# Side chains at an antibody interface with a winged helix-turn-helix regulator

The target is a winged helix-turn-helix transcriptional regulator from Alphaproteobacteria.

Target sequence: MPNAIRLLATLADPTRAAILDRLRTGPASVSDLVALLPISQPAVSQQLARLREDGLVTAKVQGARRIYQIDPAGFGPLRAWLSRFWETNLDAFRQAAEDDASQAASRGPVQPPACPVPPPEKRQDP

Starting antibody Fv, numbered sequentially along each chain: VH: QVQLVQSGAEVKKPGASVKVSCKASGYNFDDDRAHWVRQAPGQGLEWMGYIQLIDGQTKYNEKFKGKATMTSDTSASTAYMELSSLRSDDTAVYYCARRDLWSPEYKVYWGQGTTVTVSS VL: DIVMTQSPSTLSASVGDRVTITCKASQSIYDDLAWYQQKPGKAPKLLISDASKLQSGVPSRFSGSGSGTEFTLTISSLQPDDFATYFCQQYFMYPYTFGQGTKLEIK

Predicted starting complex, target first:
């Protein structure tokens, strides 16, 4: 199974998805996650171990607690796979705009239709 | 002051194995990943994989699965990489490197490298 | 695997020159790109991360630009200390991959 599809299957689990959604906004301990989720602490710990094994999160010790965060490079295959849909859509929109511009030369200026918003690039200002 | 000190140069015959060490000091490395990078003579750098020192969890570049085995000794702040069934094309400098995902500033620290020479 | 392609392979320049080294990724890596300097017998030294973020202690004559698939390292006024080989590296996804290197020779 391709790496991107395997990652999608991993993320389809509601508990793992909820854990990752919380970690998206910053580091968290097991107790922080248990306070947020309606499952036991052993279940959260088990899912975190699964996410670390898949390379999606990393951990460190802070005092007596383990703190978890996202490893962005673990998501690389999924991000690359998904971005192909955006690239394909942008190419199709660009071709339509170029076709409209050719026809507009015989009719006058026409504004192109609104295009789908591409995924935001990290730390880029369009 | 962060330091990564690697074991000394090794000369081996084909078919042998070698274990390179990388000892860390100067910061809390329990929450870090030790990466291994190969540089063959006259060639570029190849990422081999990492080991997470807190629990020994590994991730390998598929190219080096079966060739390299990464282990750690957290109490000694030391990562190890063993290369098995050595061949002449395993001759290279092997670096360890620390990628700190927890620092707000992006930093990578490198060991001095360990030269492994495999000759008949 | 993401292939990183550098150009040129070798670059000769004089002290004071402005030089540019190019790195191309086989797919978008956004800005997850680092530039390294390596001198003979030494480990690589990180110069730039996130395509353009200069590391502490690196002279301001070094700069990086680009995003997506094309990136450049620029040295605005070469110094004798800048003789080295330069590598780009992507950390967008595993396995991490490096460019093949650019050897900068100073006359």
């Amino acid at each position: 199974m391709p790496n991107a599809i395997r990652l999608l299957a991993t993320l389809a689990d509601p508990t793992r998805a909820a854990i990752l959604d919380r970690l998206r906004t910053g580091p968290a301990s097991v107790s922080d996650l248990v306070a947020l989720l309606p499952i036991s602490q052993p279940a959260v710990s088990q899912q975190l171990a699964r996410l670390r094994e898949d390379g999606l999160v990393t951990a460190k010790v802070q005092g007596a607690r383990r703190i978890y965060q996202i490893d962005p490079a673990g998501f690389g295959p999924l991000r690359a796979w998904l971005s192909r849909f955006w690239e394909t859509n942008l190419d199709a929109f660009r071709q339509a705009a170029e076709d409209d511009a050719s026809q507009a030369a015989s009719r006058g200026p026409v504004q192109p239709p609104a295009c789908p918003v591409p995924p935001p690039e990290k730390r880029q200002d369009p | 002051q962060v330091q990564l000190v690697q074991s000394g140069a090794e000369v081996k015959k084909p078919g042998a194995s070698v274990k390179v060490s990388c000892k860390a000091s100067g910061y809390n490395f329990d929450d870090d990943r030790a990466h291994w990078v190969r540089q063959a003579p006259g060639q570029g750098l190849e990422w081999m994989g990492y080991i997470q020192l807190i629990d020994g969890q590994t991730k390998y570049n598929e190219k080096f699965k079966g060739k390299a085995t990464m282990t750690s000794d957290t109490s000694a702040s030391t990562a190890y990489m063993e290369l098995s069934s050595l061949r002449s094309d395993d001759t290279a400098v092997y670096y360890c490197a620390r990628r700190d995902l927890w620092s707000p500033e992006y930093k990578v620290y490198w060991g001095q490298g360990t030269t492994v020479t495999v000759s008949s | 695997d993401i292939v990183m392609t550098q150009s040129p392979s070798t670059l000769s320049a004089s002290v004071g020159d402005r030089v540019t080294i190019t790195c191309k990724a086989s797919q978008s890596i956004y800005d997850d790109l680092a530039w390294y300097q390596q001198k003979p017998g030494k480990a690589p030294k990180l110069l730039i991360s996130d395509a353009s973020k200069l590391q502490s202690g690196v002279p301001s004559r070094f700069s990086g630009s680009g995003s997506g698939t094309e990136f450049t390292l620029t040295i605005s006024s070469l110094q004798p200390d800048d003789f080295a080989t330069y590598f780009c590296q992507q950390y967008f996804m595993y396995p991490y991959t490096f460019g093949q290197g650019t050897k900068l020779e100073i006359k």

All structures and outcomes here are computed predictions, and none rests on a measured affinity.

## CDR-L3 at G76 and P77, and CDR-H2 at R52 and E53

The first candidate carries VL M93W. The starting methionine, in CDR-L3, rests against G76 and P77 in a helix of the target. With tryptophan there, the Fv is predicted to bind worse, and the starting sequence remains the best design so far.

The prediction gives no reliable arrangement of this complex, so the tryptophan's contacts are unknown. Glycine has no side chain and lets a partner come close to the helix backbone. A large, rigid ring system may fit that surface less easily than a flexible methionine.

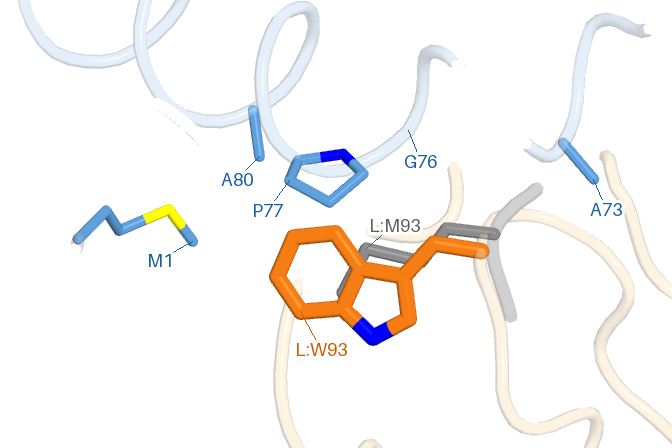
VL M93W near target A73, G76, P77 and A80, with the old side chain in gray, the new one in orange and target residues in blue. Each close-up shows one of several predicted models, with close polar atoms joined by dashes; a bond that most other predictions lack is treated as absent in the text.

VL M93H replaces the same methionine, the partner of target G76 and P77, with a smaller and more polar ring than tryptophan's. The predicted effect is negative, and methionine stays.

Again the complex is too uncertain for contacts to be read. Histidine is close to methionine in size, which suggests that bulk alone is not the difficulty and that shape or flexibility also matters.

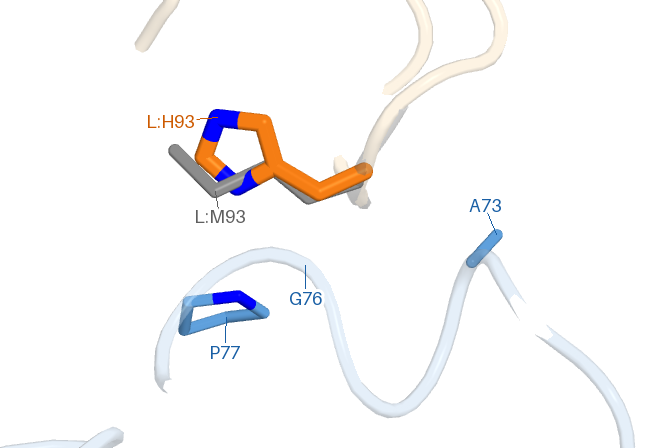
VL M93H beside target A73, G76 and P77.

In CDR-H2, VH Q57Y changes a glutamine that only grazes target A49, R52 and E53. This candidate is predicted to bind about as well as the best design so far, and it is not carried forward.

The tyrosine lies against target E53 and forms a hydrogen bond to its backbone. Elsewhere, VH R33 gains a hydrogen bond to target T58, while VL Y94 loses its packing against target G74. These changes may offset one another. A new hydrogen bond can also be worth little, because both partners must give up bonds to water to make it.

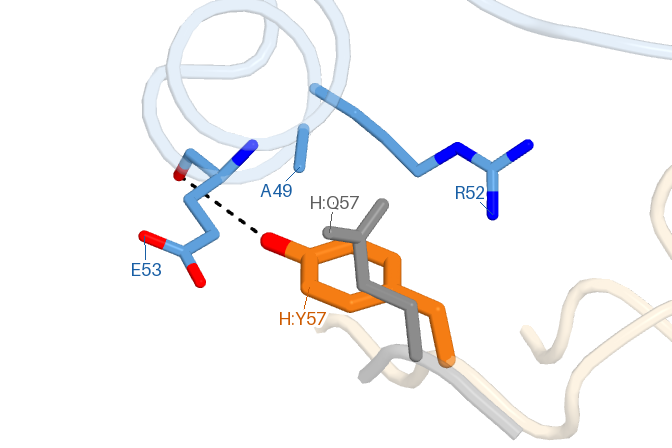
VH Q57Y with target A49, R52 and E53.

Back in CDR-L3, VL M93I puts a branched hydrophobic side chain where methionine meets target G76 and P77. The result is expected to be a weaker binder, so the substitution is dropped.

As with the two rings, no dependable placement on the target emerges. Hydrophobic character by itself appears insufficient here. A reading that fits all three replacements is that this stretch of helix prefers a slender, unbranched chain that can bend along it.

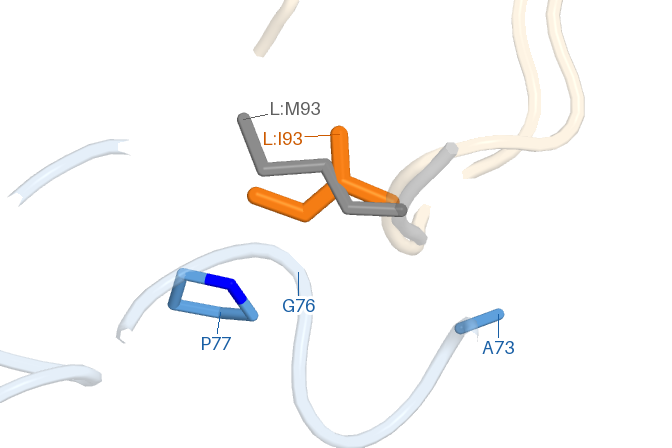
VL M93I next to target A73, G76 and P77.

VH Q57I brings isoleucine to CDR-H2, in place of the glutamine at the fringe of target A49, R52 and E53. This Fv is predicted to bind better and becomes the best design so far.

The isoleucine packs against target R52, and contact with target K60 passes from VH D31 to VH D30. Arginine has a hydrocarbon stalk beneath its charged tip, which can make a good partner for a nonpolar side chain. Tyrosine at this position engages E53 with no net benefit, so the gain plausibly comes from reaching R52.

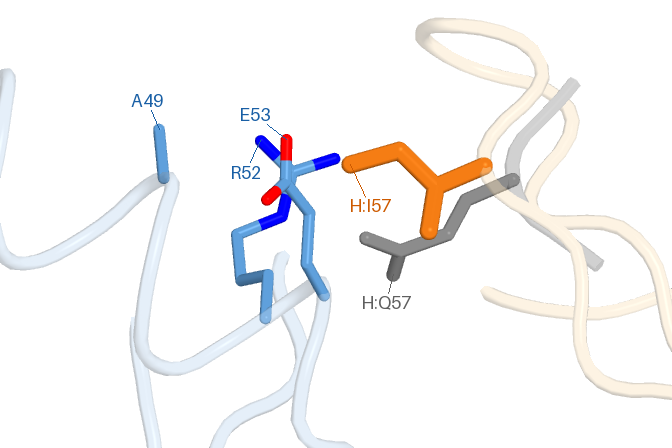
VH Q57I alongside target A49, R52 and E53.

## Around target T58 and R79

With VH I57 in place, the next candidate adds VH Q52H. The glutamine, also in CDR-H2, forms a hydrogen bond with T58 on a strand of the target. The predicted effect is neutral, and the best design so far keeps its glutamine.

Histidine packs against target R52 and T58, and its hydrogen bond goes to R52 instead of T58. One polar interaction is traded for another, and the extra packing seems to add little.

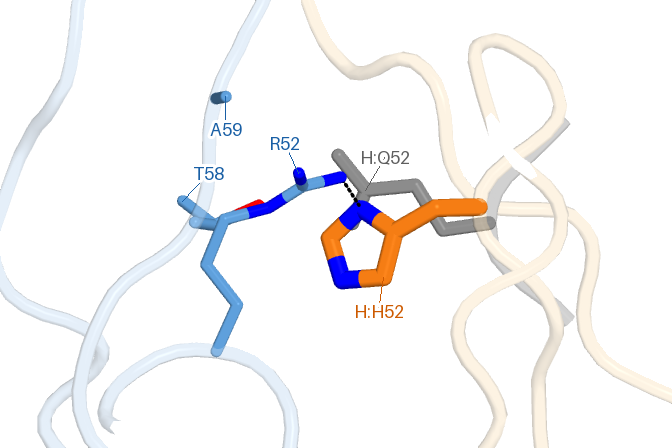
VH Q52H among target R52, T58 and A59.

VL F92Y adds a hydroxyl group to a CDR-L3 phenylalanine that lies across target G76 and R79. The candidate is expected to be a weaker binder than the best design so far and is set aside.

Tyrosine keeps the contact with R79 but loses the one with G76. In the other chain, VH I54 gains packing against target A59 and VH D30 loses it against target K60. A hydroxyl needs both room and a polar partner, and accommodating it may draw the ring away from the glycine.

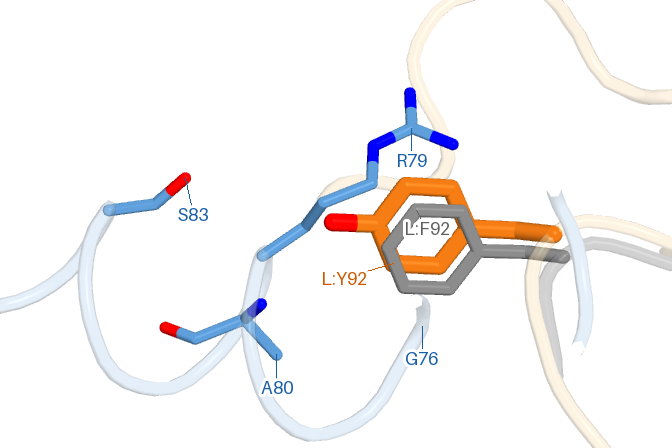
VL F92Y with target G76, R79, A80 and S83.

In CDR-H3, VH L101Q alters a leucine that touches target T58 and makes a hydrogen bond from its own backbone to target Q69. Predicted binding is essentially unchanged, and the substitution is not kept.

The backbone bond survives, as it needs no particular side chain, but the packing against T58 disappears. Meanwhile VH D31 takes over from VH D30 at target K60 and forms a hydrogen bond to the backbone of target V61, and VH I54 reaches target A59. Either these gains compensate, or the leucine's packing contributes little to begin with.

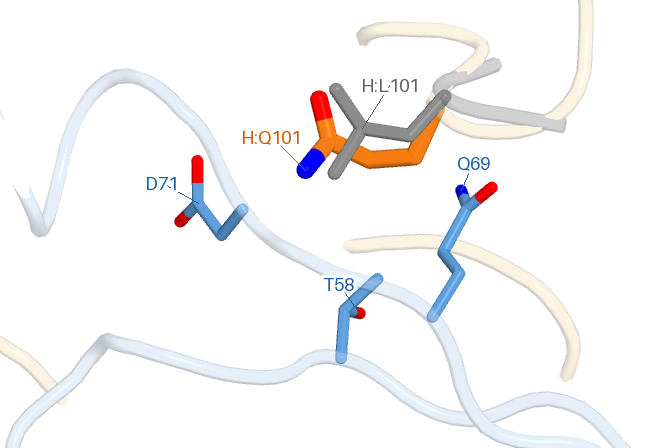
VH L101Q near target T58, Q69 and D71.

VL Y30V shrinks a CDR-L1 tyrosine that makes only glancing contact with target R79 and S83. The Fv is expected to be neither a stronger nor a weaker binder, and tyrosine is retained.

Valine just brushes R79, and VH D31 again replaces VH D30 against target K60. With so little contact before or after, the position probably lies at the rim of the interface, where a change in size is easily absorbed.

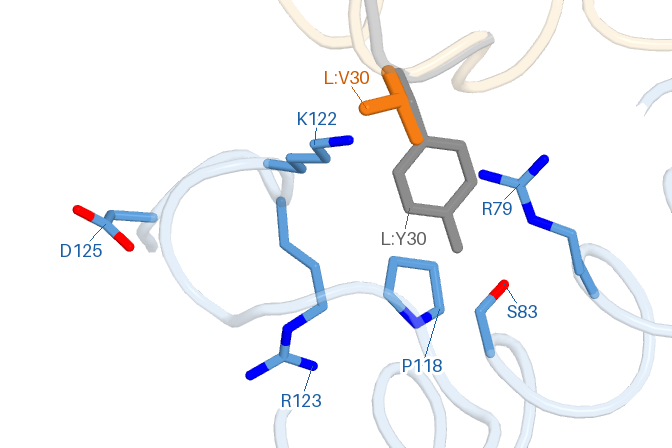
VL Y30V with target residues including R79, S83 and K122.

## The VH loops at target R52, T58 and Q69

VH Q52D exchanges the glutamine that bonds to target T58 for a shorter, negatively charged side chain. The predicted effect is positive, and this candidate, carrying VH D52 and I57, is now the best design so far.

Aspartate gives up the T58 hydrogen bond and forms a salt bridge with target R52, which already pairs with VH D55. VH I54 also gains packing against target A59, although that contact appears in earlier candidates that bring no improvement. Charge pairing is the likelier cause: histidine also reaches R52, but offers it no negative charge and gives no predicted gain.

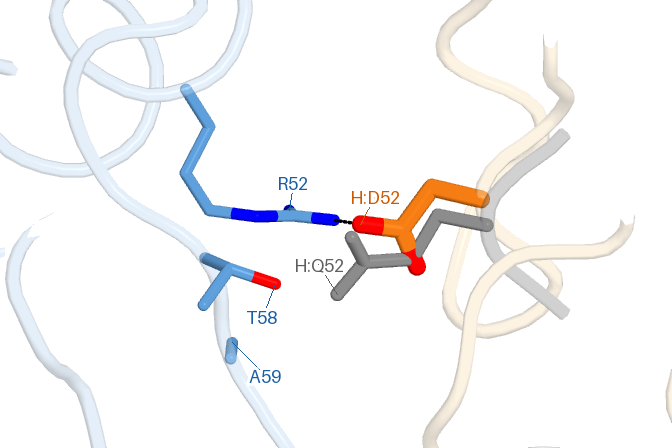
VH Q52D beside target R52, T58 and A59.

VH L101M places a longer, unbranched hydrophobic side chain where leucine meets target T58 and bonds through its backbone to target Q69. This candidate is expected to be a stronger binder, and methionine joins the two CDR-H2 substitutions in the best design so far.

Methionine has the same partners as leucine, so the contacts do not explain the improvement. Its flexibility may allow a closer fit against T58. Glutamine is flexible too, but it is polar and does not keep that packing.

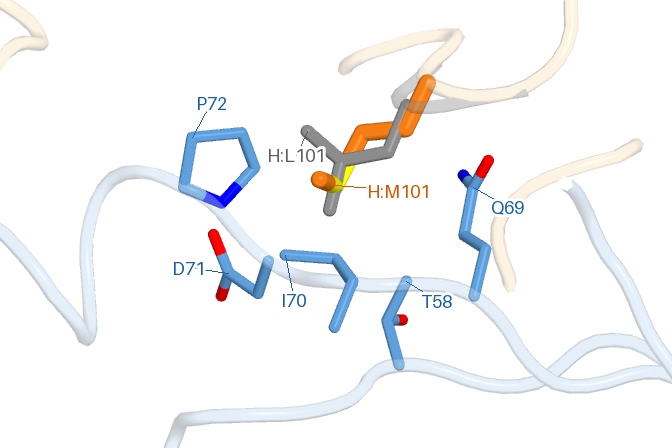
VH L101M with target T58, Q69, I70, D71 and P72.

## The helix face at G76 and the strands around K60

VL F92Q puts a flexible polar side chain in place of the ring that covers target G76 and R79. Compared with the best design so far, it is predicted to bind worse, and phenylalanine stays.

Glutamine comes near target P72, A73, G76 and R79 without settling against any of them. The likely cost is the loss of a broad nonpolar face that can rest on glycine and arginine at once.

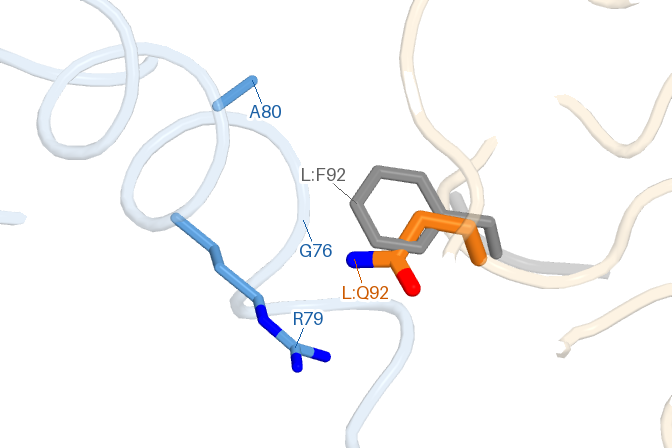
VL F92Q near target G76, R79 and A80.

VL F92L replaces that same phenylalanine over target G76 and R79 with a smaller, nonaromatic hydrophobic residue. The predicted effect is strongly negative, and the substitution is discarded.

Leucine still packs against R79 but no longer against G76, while VH D31 gains a hydrogen bond to the backbone of target V61. All three replacements of VL F92 lose the G76 packing, which suggests that spanning this turn of helix is the ring's main contribution. The contacts do not show why leucine fares so much worse than the others.

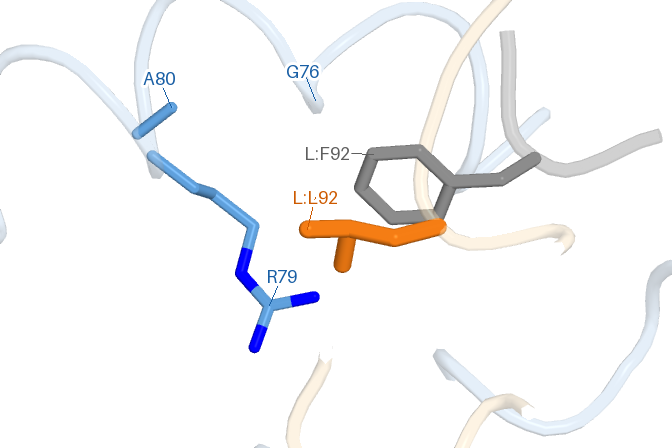
VL F92L beside target G76, R79 and A80.

In CDR-H2, VH I54G removes a side chain that sits against A59, K60, V61 and R66 on the target's strands. The candidate is predicted to bind worse, so isoleucine is kept.

Glycine retains only a faint contact with R66. The penalty probably comes from leaving this patch uncovered, and the added freedom of a glycine backbone may also loosen the loop.

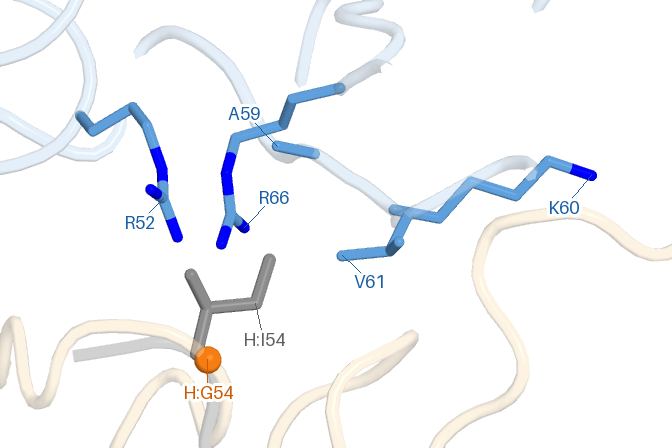
VH I54G with target R52, A59, K60, V61 and R66.

## The whole interface

The best design overall combines VH Q52D, Q57I and L101M with an unchanged VL. It is predicted to bind far better than the starting Fv, although confidence in its modelled interface is only moderate.

Final sequence: VH: QVQLVQSGAEVKKPGASVKVSCKASGYNFDDDRAHWVRQAPGQGLEWMGYIDLIDGITKYNEKFKGKATMTSDTSASTAYMELSSLRSDDTAVYYCARRDMWSPEYKVYWGQGTTVTVSS VL: DIVMTQSPSTLSASVGDRVTITCKASQSIYDDLAWYQQKPGKAPKLLISDASKLQSGVPSRFSGSGSGTEFTLTISSLQPDDFATYFCQQYFMYPYTFGQGTKLEIK

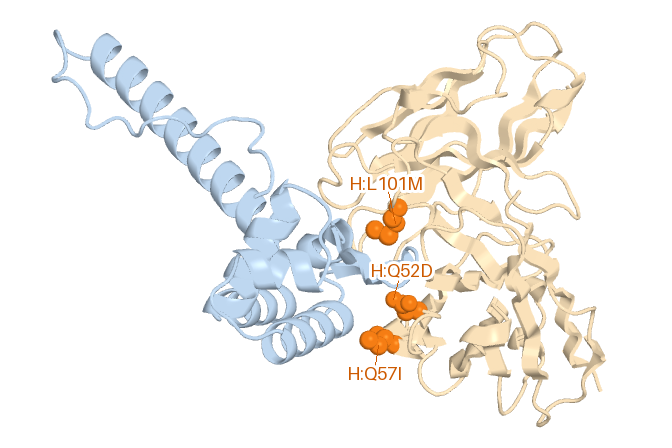
The whole final complex, with the target in pale blue, the Fv in pale orange and the side chains that differ from the start as orange spheres.

At target R52, the predictions favor a mix of negative charge and nonpolar packing. VH D52 and D55 supply salt bridges, while VH I57 rests against R52 and, in the final model, E53. Histidine at VH 52 and tyrosine at VH 57 make new contacts without a predicted benefit.

Along the target's strands, the predictions favor hydrophobic side chains: isoleucine at VH 54, which should not be cut back to glycine, and methionine at VH 101. VH W102 also packs broadly across these strands, while VH R33 forms a salt bridge and VL Y94 a hydrogen bond with target D71. These three are never varied, so their importance is inferred from contacts alone.

On the target helix bearing G76, P77 and R79, shape appears to matter most. The predictions favor phenylalanine's plain aromatic ring at VL 92 and methionine's flexible chain at VL 93, whereas nearby VL 30 tolerates either tyrosine or valine. They argue against a hydroxylated ring or a smaller side chain at VL 92, and against rings or branching at VL 93, even when the replacement is hydrophobic.